The target is tRNA 2-thiouridine synthesizing protein D from Cellvibrionaceae: MLFSLVINSGPHSLHGGTSYNALQYAQALVRNQHKIHRLFFYGDGVYNLNAQAITPQGEFDLAAAWSTFINENNIDSVVCIAAAARRGVLDESESKRHNKAAPNLLGNSELSGLGQLIEAAATSDRVITFG

The starting binder is an antibody Fv: VH: DVQLQESGPSLVKPSQTLSLTCSVTGDSITFVLWSWIRKFPGNRLEYMGYVLDEEETYYNPSLKSRISITRDTSKNQYYLDLNSVTTEDTATYYCANPFQNYWGQGTLVTVSA VL: DIVLTQSPATLSVTPGNSVSLSCRASQSIDKKLHWYQQKSHESPRLLIKYASTRLSGIPSRFRGRGRGTRFRLSINSVETEDFGMYFCQQFNNEGLTFGGGTKLEIK

Predicted complex (target, then binder):
Amino acid sequence: MLFSLVINSGPHSLHGGTSYNALQYAQALVRNQHKIHRLFFYGDGVYNLNAQAITPQGEFDLAAAWSTFINENNIDSVVCIAAAARRGVLDESESKRHNKAAPNLLGNSELSGLGQLIEAAATSDRVITFG
Amino acid sequence: DVQLQESGPSLVKPSQTLSLTCSVTGDSITFVLWSWIRKFPGNRLEYMGYVLDEEETYYNPSLKSRISITRDTSKNQYYLDLNSVTTEDTATYYCANPFQNYWGQGTLVTVSA
Amino acid sequence: DIVLTQSPATLSVTPGNSVSLSCRASQSIDKKLHWYQQKSHESPRLLIKYASTRLSGIPSRFRGRGRGTRFRLSINSVETEDFGMYFCQQFNNEGLTFGGGTKLEIK
């Protein structure tokens, strides 16, 4: 089956591992020979793809795990541009446009609008929201 | 199993606000576009809008100044508010996730003096 | 912005015959178009996704095709259960729109 996942929780959310659960679910989908059409990060979920986030020693580095998973499976990973801008997660284009010091979005993901979520919802057999 | 059910008034006077509730039973984790769609007496469908969360909404431009779609995740409900209604707003209103083929039964709302 | 024009508005057919319904977009939408069916006193249901992909359980007599601005829904050997309204819907951007509909009725 073809899935898309929508992640609305950050890596350090107050209620613990919702983003971690999303990663576990995504990994299970691949192990069970399903396909992931798109990952869509919005709301606080955009923080999962902040390359400048530092994971305390001894804790699981969820951002690195997302990056590895996305790269290894060649997954289309999209971050809501409006939610990212409000939260200071920027690619090079947005950083320059807003006179910010540097981009901080992981290079295996891209900023885009709700049209990419609409397409994912229309194309996928299932869309699962975490957060 | 997931079910959607519309509730609210069947009759609203012109200039008032039409308020409807969609109750969702089952696992909401499979839904992303919490939509309202209406069918006019001439069988034309109109996509009114959707909500993802408190920050992300889309409203049909023809309704933009009059429409609000909101959601209460603790009650597993989402809502339609349509302000300043006229007789042209008489329609059957559906809550839906149309891309996943989930639809409420529809509720007829008549706008009449 | 994107207008979908369905034709004909009404199509009368004798069961057993085949029909073709047209949907035209005001600008290219690639294959980003769905087909819905709505029978009397029922909610709409999704038949064809992404212009040509039937949902599970949809009879093979339904066939969608098209890309860009021109789309068709064909029904081979129409059955009595097929009568009702048919709508195309585009999802090329966040501004979702429906076509005006085609009523399929018994001749």
């Amino acid at each position: 089956m073809l899935f898309s996942l929508v992640i609305n929780s950050g890596p350090h959310s107050l209620h613990g591992g919702t983003s971690y659960n999303a990663l576990q679910y995504a990994q299970a989908l691949v192990r069970n020979q399903h396909k992931i059409h798109r990952l869509f990060f919005y709301g606080d979920g955009v923080y999962n793809l902040n390359a400048q986030a530092i994971t305390p020693q001894g804790e699981f580095d969820l951002a690195a795990a997302w990056s590895t998973f996305i790269n290894e499976n060649n997954i289309d990973s999209v971050v809501c541009i409006a939610a990212a801008a409000r939260r200071g997660v920027l690619d090079e284009s947005e950083s320059k446009r807003h006179n910010k010091a540097a981009p901080n979005l992981l290079g295996n993901s891209e900023l885009s609008g709700l049209g990419q979520l609409i397409e994912a919802a229309a194309t996928s057999d299932r869309v699962i929201t975490f957060g | 199993d997931v079910q959607l059910q519309e509730s609210g008034p069947s009759l609203v006077k012109p200039s008032q606000t039409l308020s409807l509730t969609c109750s969702v039973t089952g696992d909401s984790i499979t839904f992303v576009l919490w939509s309202w769609i209406r069918k006019f007496p001439g069988n034309r469908l109109e996509y009114m809008g959707y909500v993802l969360d408190e920050e992300e909404t889309y409203y049909n431009p023809s309704l933009k100044s009059r429409i609000s779609i909101t959601r209460d995740t603790s009650k597993n409900q989402y809502y339609l508010d349509l302000n300043s209604v006229t007789t042209e707003d008489t329609a059957t209103y559906y809550c839906a996730n149309p891309f996943q083929n989930y639809w409420g039964q529809g509720t007829l709302v008549t706008v009449s003096a | 912005d994107i207008v979908l024009t369905q034709s004909p508005a009404t199509l009368s057919v004798t069961p057993g015959n085949s029909v073709s319904l047209s949907c035209r977009a005001s600008q290219s939408i690639d294959k980003k178009l769905h087909w819905y069916q709505q029978k009397s006193h029922e909610s709409p249901r999704l038949l064809i996704k992404y212009a040509s992909t039937r949902l599970s359980g949809i009879p093979s007599r339904f066939r969608g095709r098209g890309r860009g601005t021109r789309f068709r829904l064909s029904i081979n050997s129409v059955e009595t259960e097929d009568f009702g309204m048919y709508f195309c819907q585009q999802f090329n951007n966040e501004g979702l729109t429906f076509g005006g509909g085609t009523k399929l009725e018994i001749k």

Heavy- and light-chain residues carry the prefixes H: and L: and are numbered sequentially along each chain; unprefixed residues belong to the target. Every complex described is a computed model, and every binding outcome is a prediction drawn from such models rather than a measurement.

The site comprises a helix running from Leu114 to Thr123, the following strand from Arg126 to Thr129, and nearby Tyr42. On the helix, H:Leu33, H:Tyr50 and H:Phe99 converge on Ile118, while L:Phe91 covers Glu119 and Ala122. H:Ile29 and H:Val32 lie against the strand, H:Leu52 meets Tyr42 and Leu117, and H:Glu55 and H:Glu56 form salt bridges with Arg86. Each candidate is made from, and compared with, the best design so far, called the parent.

Once H:p.Tyr50Asp + L:p.Lys32Gln + L:p.Leu96Gly is introduced, the Fv is predicted to bind far more weakly. In the parent, H:Tyr50 rests on Ile118, L:Leu96 grazes it, and L:Lys32 just reaches Glu119. The candidate cannot be placed reliably. Putting a carboxylate and a gap beside hydrophobic Ile118 is plausibly costly, although the edits cannot be judged separately.

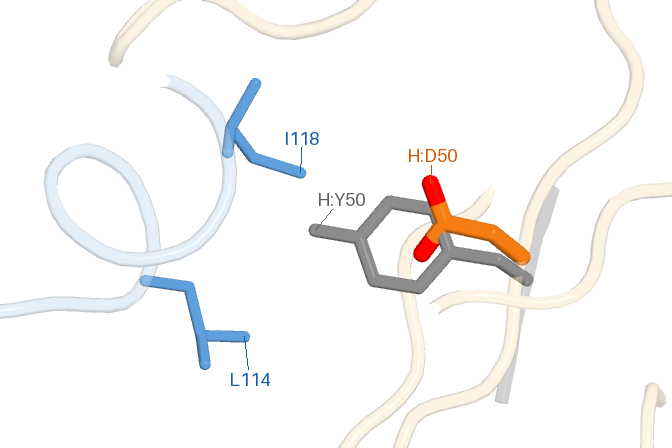
H:p.Tyr50Asp is overlaid on the parent's pose near Leu114 and Ile118, with the old side chain gray, the new one orange and target residues blue. Throughout, dashed lines are the polar contacts of just the one model drawn; the text counts only contacts that most of the models share.

H:p.Leu33Val is a probable impairment on this target. The leucine, in CDR-H1, presses against Ile118, and no dependable pose emerges with valine. Since both are hydrophobic, the likely problem is reach or shape: valine is shorter and branches closer to the backbone.

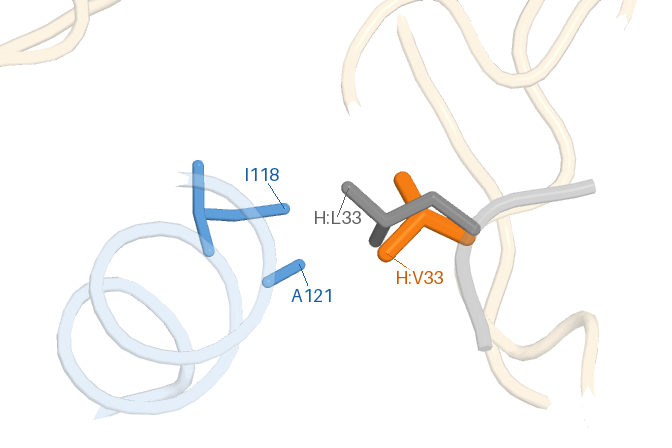
H:p.Leu33Val is shown with Ile118 and Ala121.

By the model's reckoning, the H:p.Thr30Ser + H:p.Phe31Gly candidate is a weaker binder than the parent. The original residues only brush Val127 and Thr129, respectively, and the new pose is uncertain, so contacts explain little. Glycine may make CDR-H1 too flexible beside the strand.

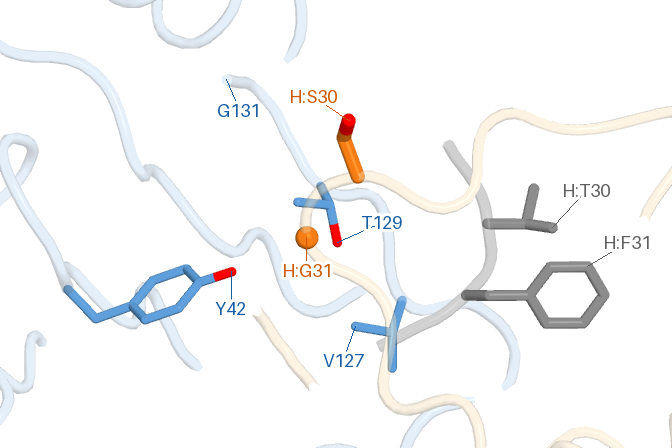
H:p.Thr30Ser + H:p.Phe31Gly is overlaid on the parent's pose near Tyr42, Val127, Thr129 and Gly131.

Once H:p.Gln100Lys is introduced, predicted binding becomes neither tighter nor weaker. The CDR-H3 glutamine hydrogen-bonds to the backbone of Ala121, whereas lysine finds no lasting partner. H:Val32 also loses Val127, and L:His34 loses Ala122. These contacts appear dispensable here, and the starting design remains the parent.

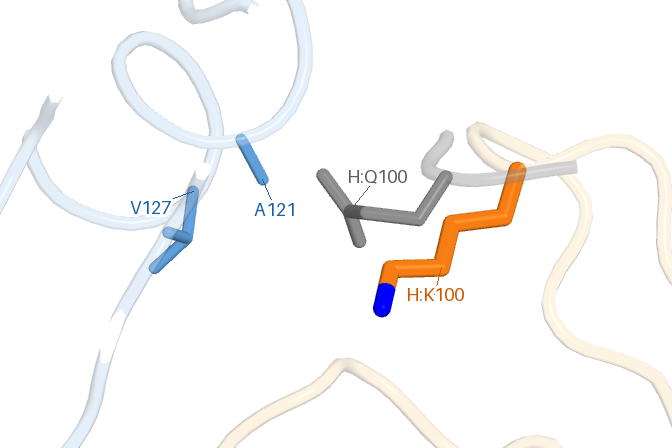
H:p.Gln100Lys is shown with Ala121 and Val127.

H:p.Leu52Lys + L:p.Leu96Phe amounts to a large predicted impairment. H:Leu52 had nestled against Tyr42 and Leu117, with L:Leu96 at the fringe of Ile118; the candidate has no convincing pose. Burying a charge in this nonpolar patch could be responsible, as could crowding by the larger light-chain ring.

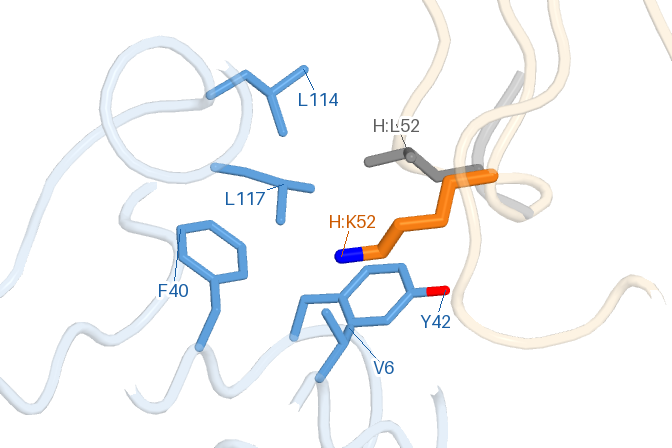
H:p.Leu52Lys is overlaid on the parent's pose among Val6, Phe40, Tyr42, Leu114 and Leu117.

The model rates the H:p.Phe31Tyr candidate a stronger binder than the parent. Phenylalanine had skimmed Thr129, and tyrosine holds no persistent contact, so the benefit seems indirect. H:Ile29 gains a backbone hydrogen bond to Thr129, H:Leu33 reaches Leu117, and H:Glu55 settles against Arg86, while H:Val32 leaves Leu117 and H:Glu56 leaves Tyr42. The added hydroxyl may alter how the loop sits. This candidate becomes the parent.

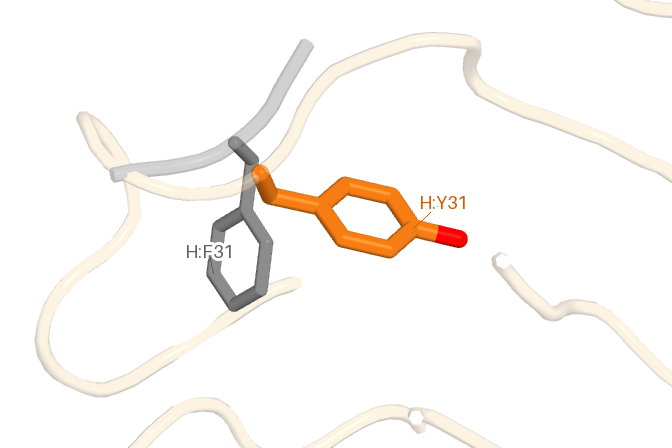
H:p.Phe31Tyr is shown with no target residue near enough to draw.

With H:p.Val32Asp + L:p.Asn93Thr in place, the Fv is expected to be a far weaker binder. H:Val32 had made nonpolar contact with Val127, while L:Asn93 had no regular partner. No trustworthy pose results. One possible reason is that aspartate, in this setting, sheds water without gaining compensating hydrogen bonds.

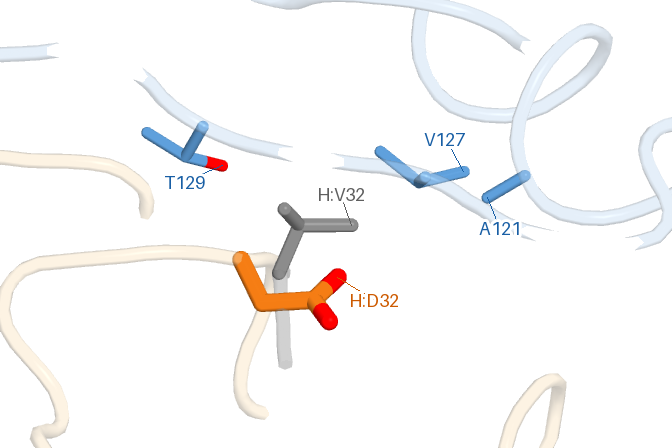
H:p.Val32Asp is shown with Ala121, Val127 and Thr129.

For H:p.Tyr31Phe + H:p.Leu52Phe, the prediction is a severe impairment. The first edit undoes the earlier gain, and the second puts a rigid ring where leucine fitted against Tyr42 and Leu117. The binding mode is unresolved. Together with the lysine candidate, this suggests that H:52 is sensitive to shape as well as polarity, though neither replacement occurs alone.

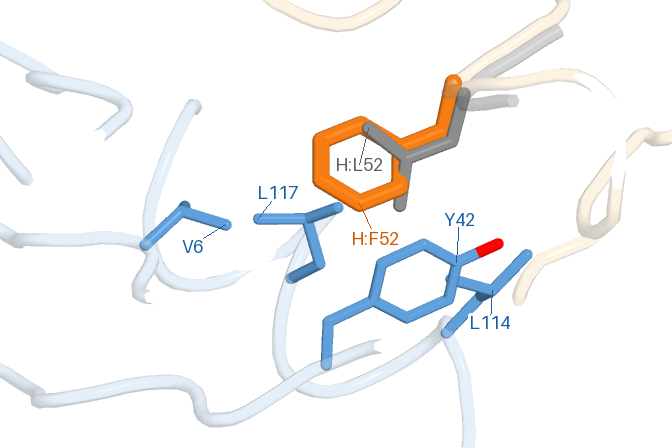
H:p.Leu52Phe is shown with Val6, Tyr42, Leu114 and Leu117.

By the model's reckoning, H:p.Thr30Asp + L:p.Tyr50Gly gives about as good a binder as the parent. Aspartate trades marginal contact with Val127 and Ile128 for a salt bridge to Arg126, while glycine gives up a light touch on Glu119 and Thr123. H:Leu52 gains Leu114 and L:His34 bonds to the Ala122 backbone, but H:Ile29 loses its bond to Thr129 and H:Leu33 leaves Leu117 and Ile118. Gains and losses apparently cancel, and neither edit is kept.

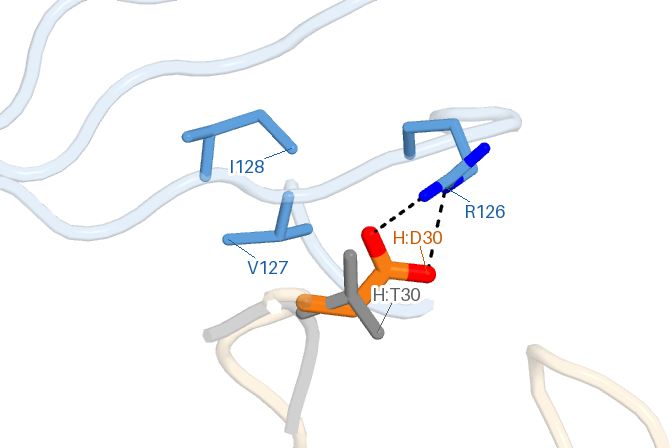
H:p.Thr30Asp is shown with Arg126, Val127 and Ile128.

Once H:p.Phe99Val + L:p.Leu96Ile is introduced, computed binding becomes much weaker. The CDR-H3 phenylalanine spans Ile118, Ala121 and Ala122, and in this parent L:Leu96 also leans on Ile118. The candidate finds no secure placement. Small alanines leave a shallow surface that a ring can cover and valine probably cannot, although the altered branching at L:96 may contribute.

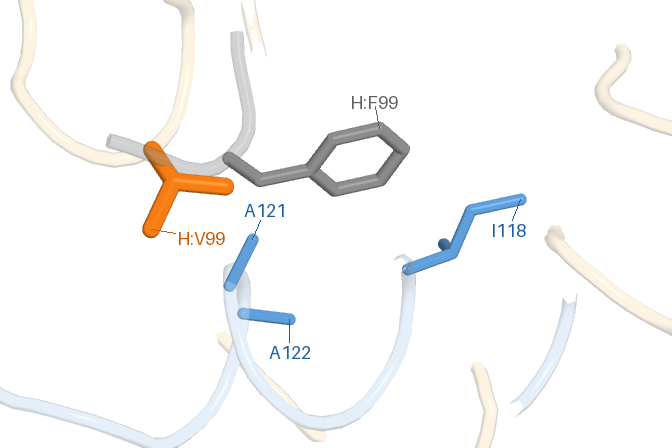
H:p.Phe99Val is overlaid on the parent's pose near Ile118, Ala121 and Ala122.

H:p.Val32Asp + H:p.Glu56Ile + H:p.Gln100Lys is a large predicted improvement on this target. The pose shifts, and where H:Val32 simply lay against Val127, aspartate hydrogen-bonds to that residue's backbone through both its own backbone and its side chain. H:Ile56 exchanges the glutamate's Arg86 salt bridge and Leu114 contact for hydrophobic packing with Tyr42 and Leu117. H:Lys100, replacing a glutamine that now scarcely reached Ala121 and Val127, bonds to the Asp125 backbone, albeit near the like charge of Arg126.

Elsewhere, H:Asp27 forms a salt bridge with Arg126 and H:Tyr31 lies across Arg126 and Ile128, while H:Ile29 releases Thr129 and H:Leu33 releases Leu117. The aspartate previously appeared in a much poorer candidate, and the lysine alone was neutral, so the edits may cooperate in supporting the new pose. None can take sole credit, and all three pass into the new parent.

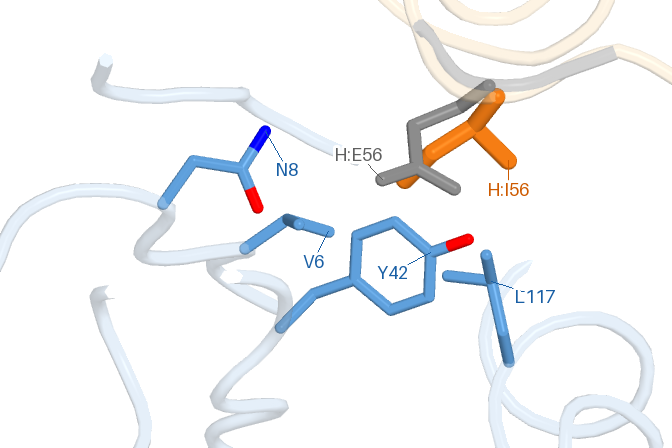
H:p.Glu56Ile is shown with Val6, Asn8, Tyr42 and Leu117, the old binder overlaid on the new pose.

The model judges the H:p.Leu33Asn + H:p.Asp53Ser candidate a far weaker binder than the parent. In the shifted pose, H:Leu33 sits on Ala121 and H:Asp53 hydrogen-bonds to Asn8; their replacements cannot be located with confidence. A polar amide probably suits the nonpolar helix face poorly, and serine may be too short to keep the bond.

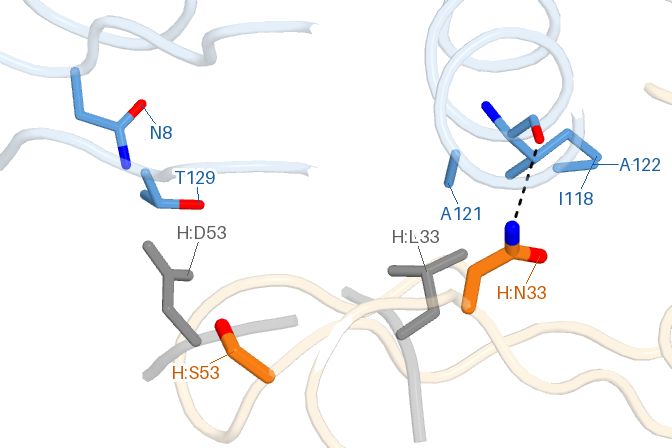
H:p.Leu33Asn + H:p.Asp53Ser is shown with Asn8, Ile118, Ala121, Ala122 and Thr129.

Once H:p.Tyr50Trp + L:p.Asn92Lys is introduced, the Fv becomes a tighter binder in the model. Tryptophan retains the tyrosine's contact with Ile118, and L:Phe91 now joins it there. Lysine, like the asparagine before it, merely grazes Gly115. Fuller enclosure of Ile118 is a reasonable explanation, though the lysine's share is unknown. Both edits are carried forward.

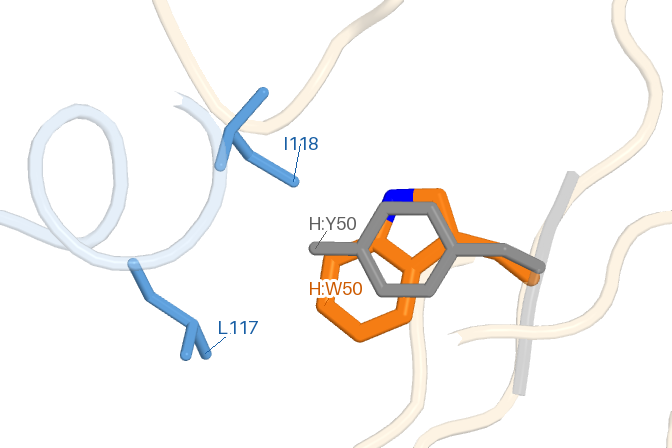
H:p.Tyr50Trp is shown with Leu117 and Ile118.

H:p.Phe99Ile + L:p.Tyr50Phe + L:p.Asn93Tyr is a probable impairment, and a large one. Isoleucine keeps Ile118 and Ala122 but exchanges Ala121 for Glu119. Lacking the hydroxyl that bonded to Glu119 and Thr123, L:Phe50 instead rests against Gln116 and Glu119. L:Tyr93 replaces faint contacts at Gly115 and Ile118 with packing against Ile81 and a hydrogen bond to the target's Glu94. The pose shifts, giving H:Leu33 and H:Trp50 new helix contacts, but the H:Asp27 salt bridge, the H:Tyr31 contact with Ile128 and the H:Asp32 backbone pairing disappear. The new contacts seemingly cannot make up for a loosened hold on the strand.

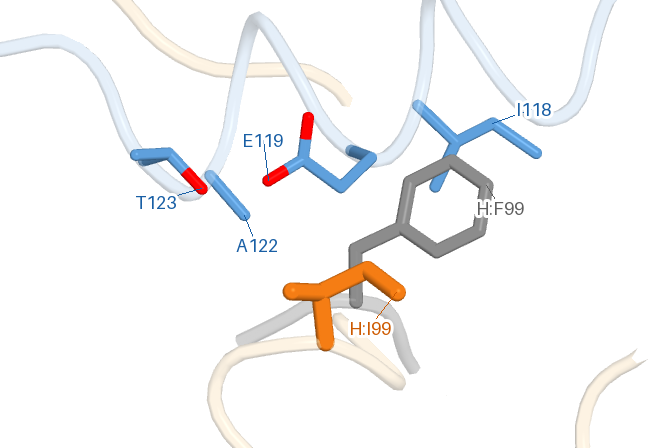
H:p.Phe99Ile is shown with Ile118, Glu119, Ala122 and Thr123, the old binder overlaid on the new pose.

By the model's reckoning, the L:p.Asn93Thr candidate binds about as well as the parent, which is retained. Either residue only skirts Gly115 and Ile118, and L:Glu94 takes over from L:Phe91 against Ile118. This tolerance hints that aspartate caused the earlier setback with H:p.Val32Asp + L:p.Asn93Thr, although the parents differ.

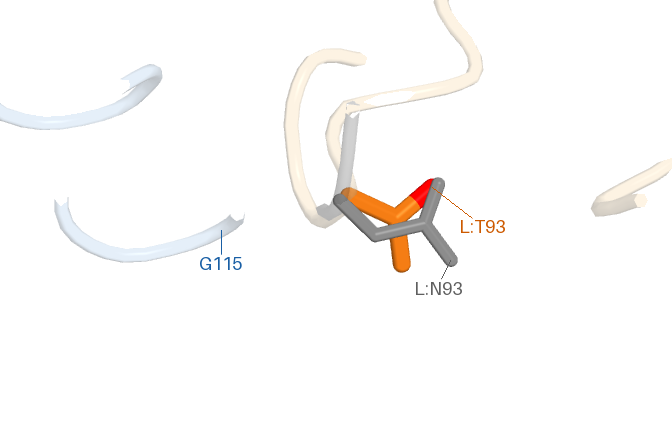
L:p.Asn93Thr is shown with Gly115.

The best design overall carries H:p.Phe31Tyr + H:p.Val32Asp + H:p.Tyr50Trp + H:p.Glu56Ile + H:p.Gln100Lys + L:p.Asn92Lys and is predicted to bind far better than the starting Fv. Its sequence is: VH: DVQLQESGPSLVKPSQTLSLTCSVTGDSITYDLWSWIRKFPGNRLEYMGWVLDEEITYYNPSLKSRISITRDTSKNQYYLDLNSVTTEDTATYYCANPFKNYWGQGTLVTVSA VL: DIVLTQSPATLSVTPGNSVSLSCRASQSIDKKLHWYQQKSHESPRLLIKYASTRLSGIPSRFRGRGRGTRFRLSINSVETEDFGMYFCQQFKNEGLTFGGGTKLEIK

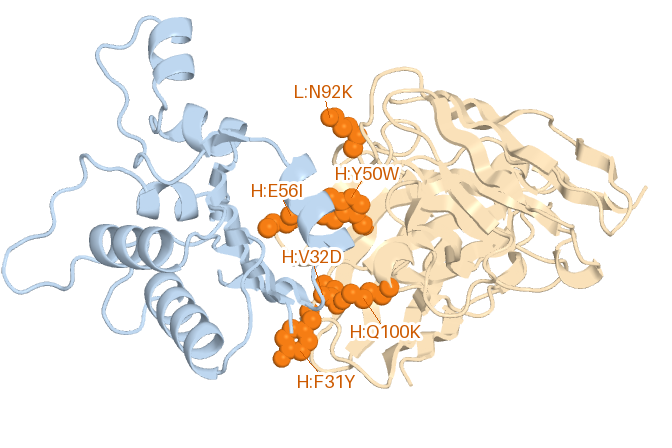
The final complex shows the target in pale blue and the binder in pale orange, with side chains that differ from the start as orange spheres.

The predictions favor a binder that covers the target's helix with hydrophobic side chains while hydrogen-bonding to the neighboring strand. On the helix, this means aromatic rings at H:50, H:99 and L:91 around Ile118, leucine at H:33 against Ala121, and a tyrosine at L:50 whose hydroxyl can reach Glu119 and Thr123. The patch formed by Val6, Tyr42 and Leu117 suits aliphatic residues, leucine at H:52 and isoleucine at H:56. Along Asp125 to Ile128, the favored arrangement combines H:Asp27 and H:Tyr31 at Arg126 with bonds from H:Asp32 and H:Lys100 to the target backbone; the aspartate at H:32 is favored only in the company of H:Ile56 and H:Lys100.

The predictions argue against shorter or polar residues at H:33, charge at H:50 or H:52, extra bulk at H:52, glycine at H:31 and loss of the ring at H:99, and they offer no support for replacing L:Leu96. Most of these cautions rest on combined edits, but together they favor keeping the nonpolar fit around Ile118 intact without giving up the hold on the strand.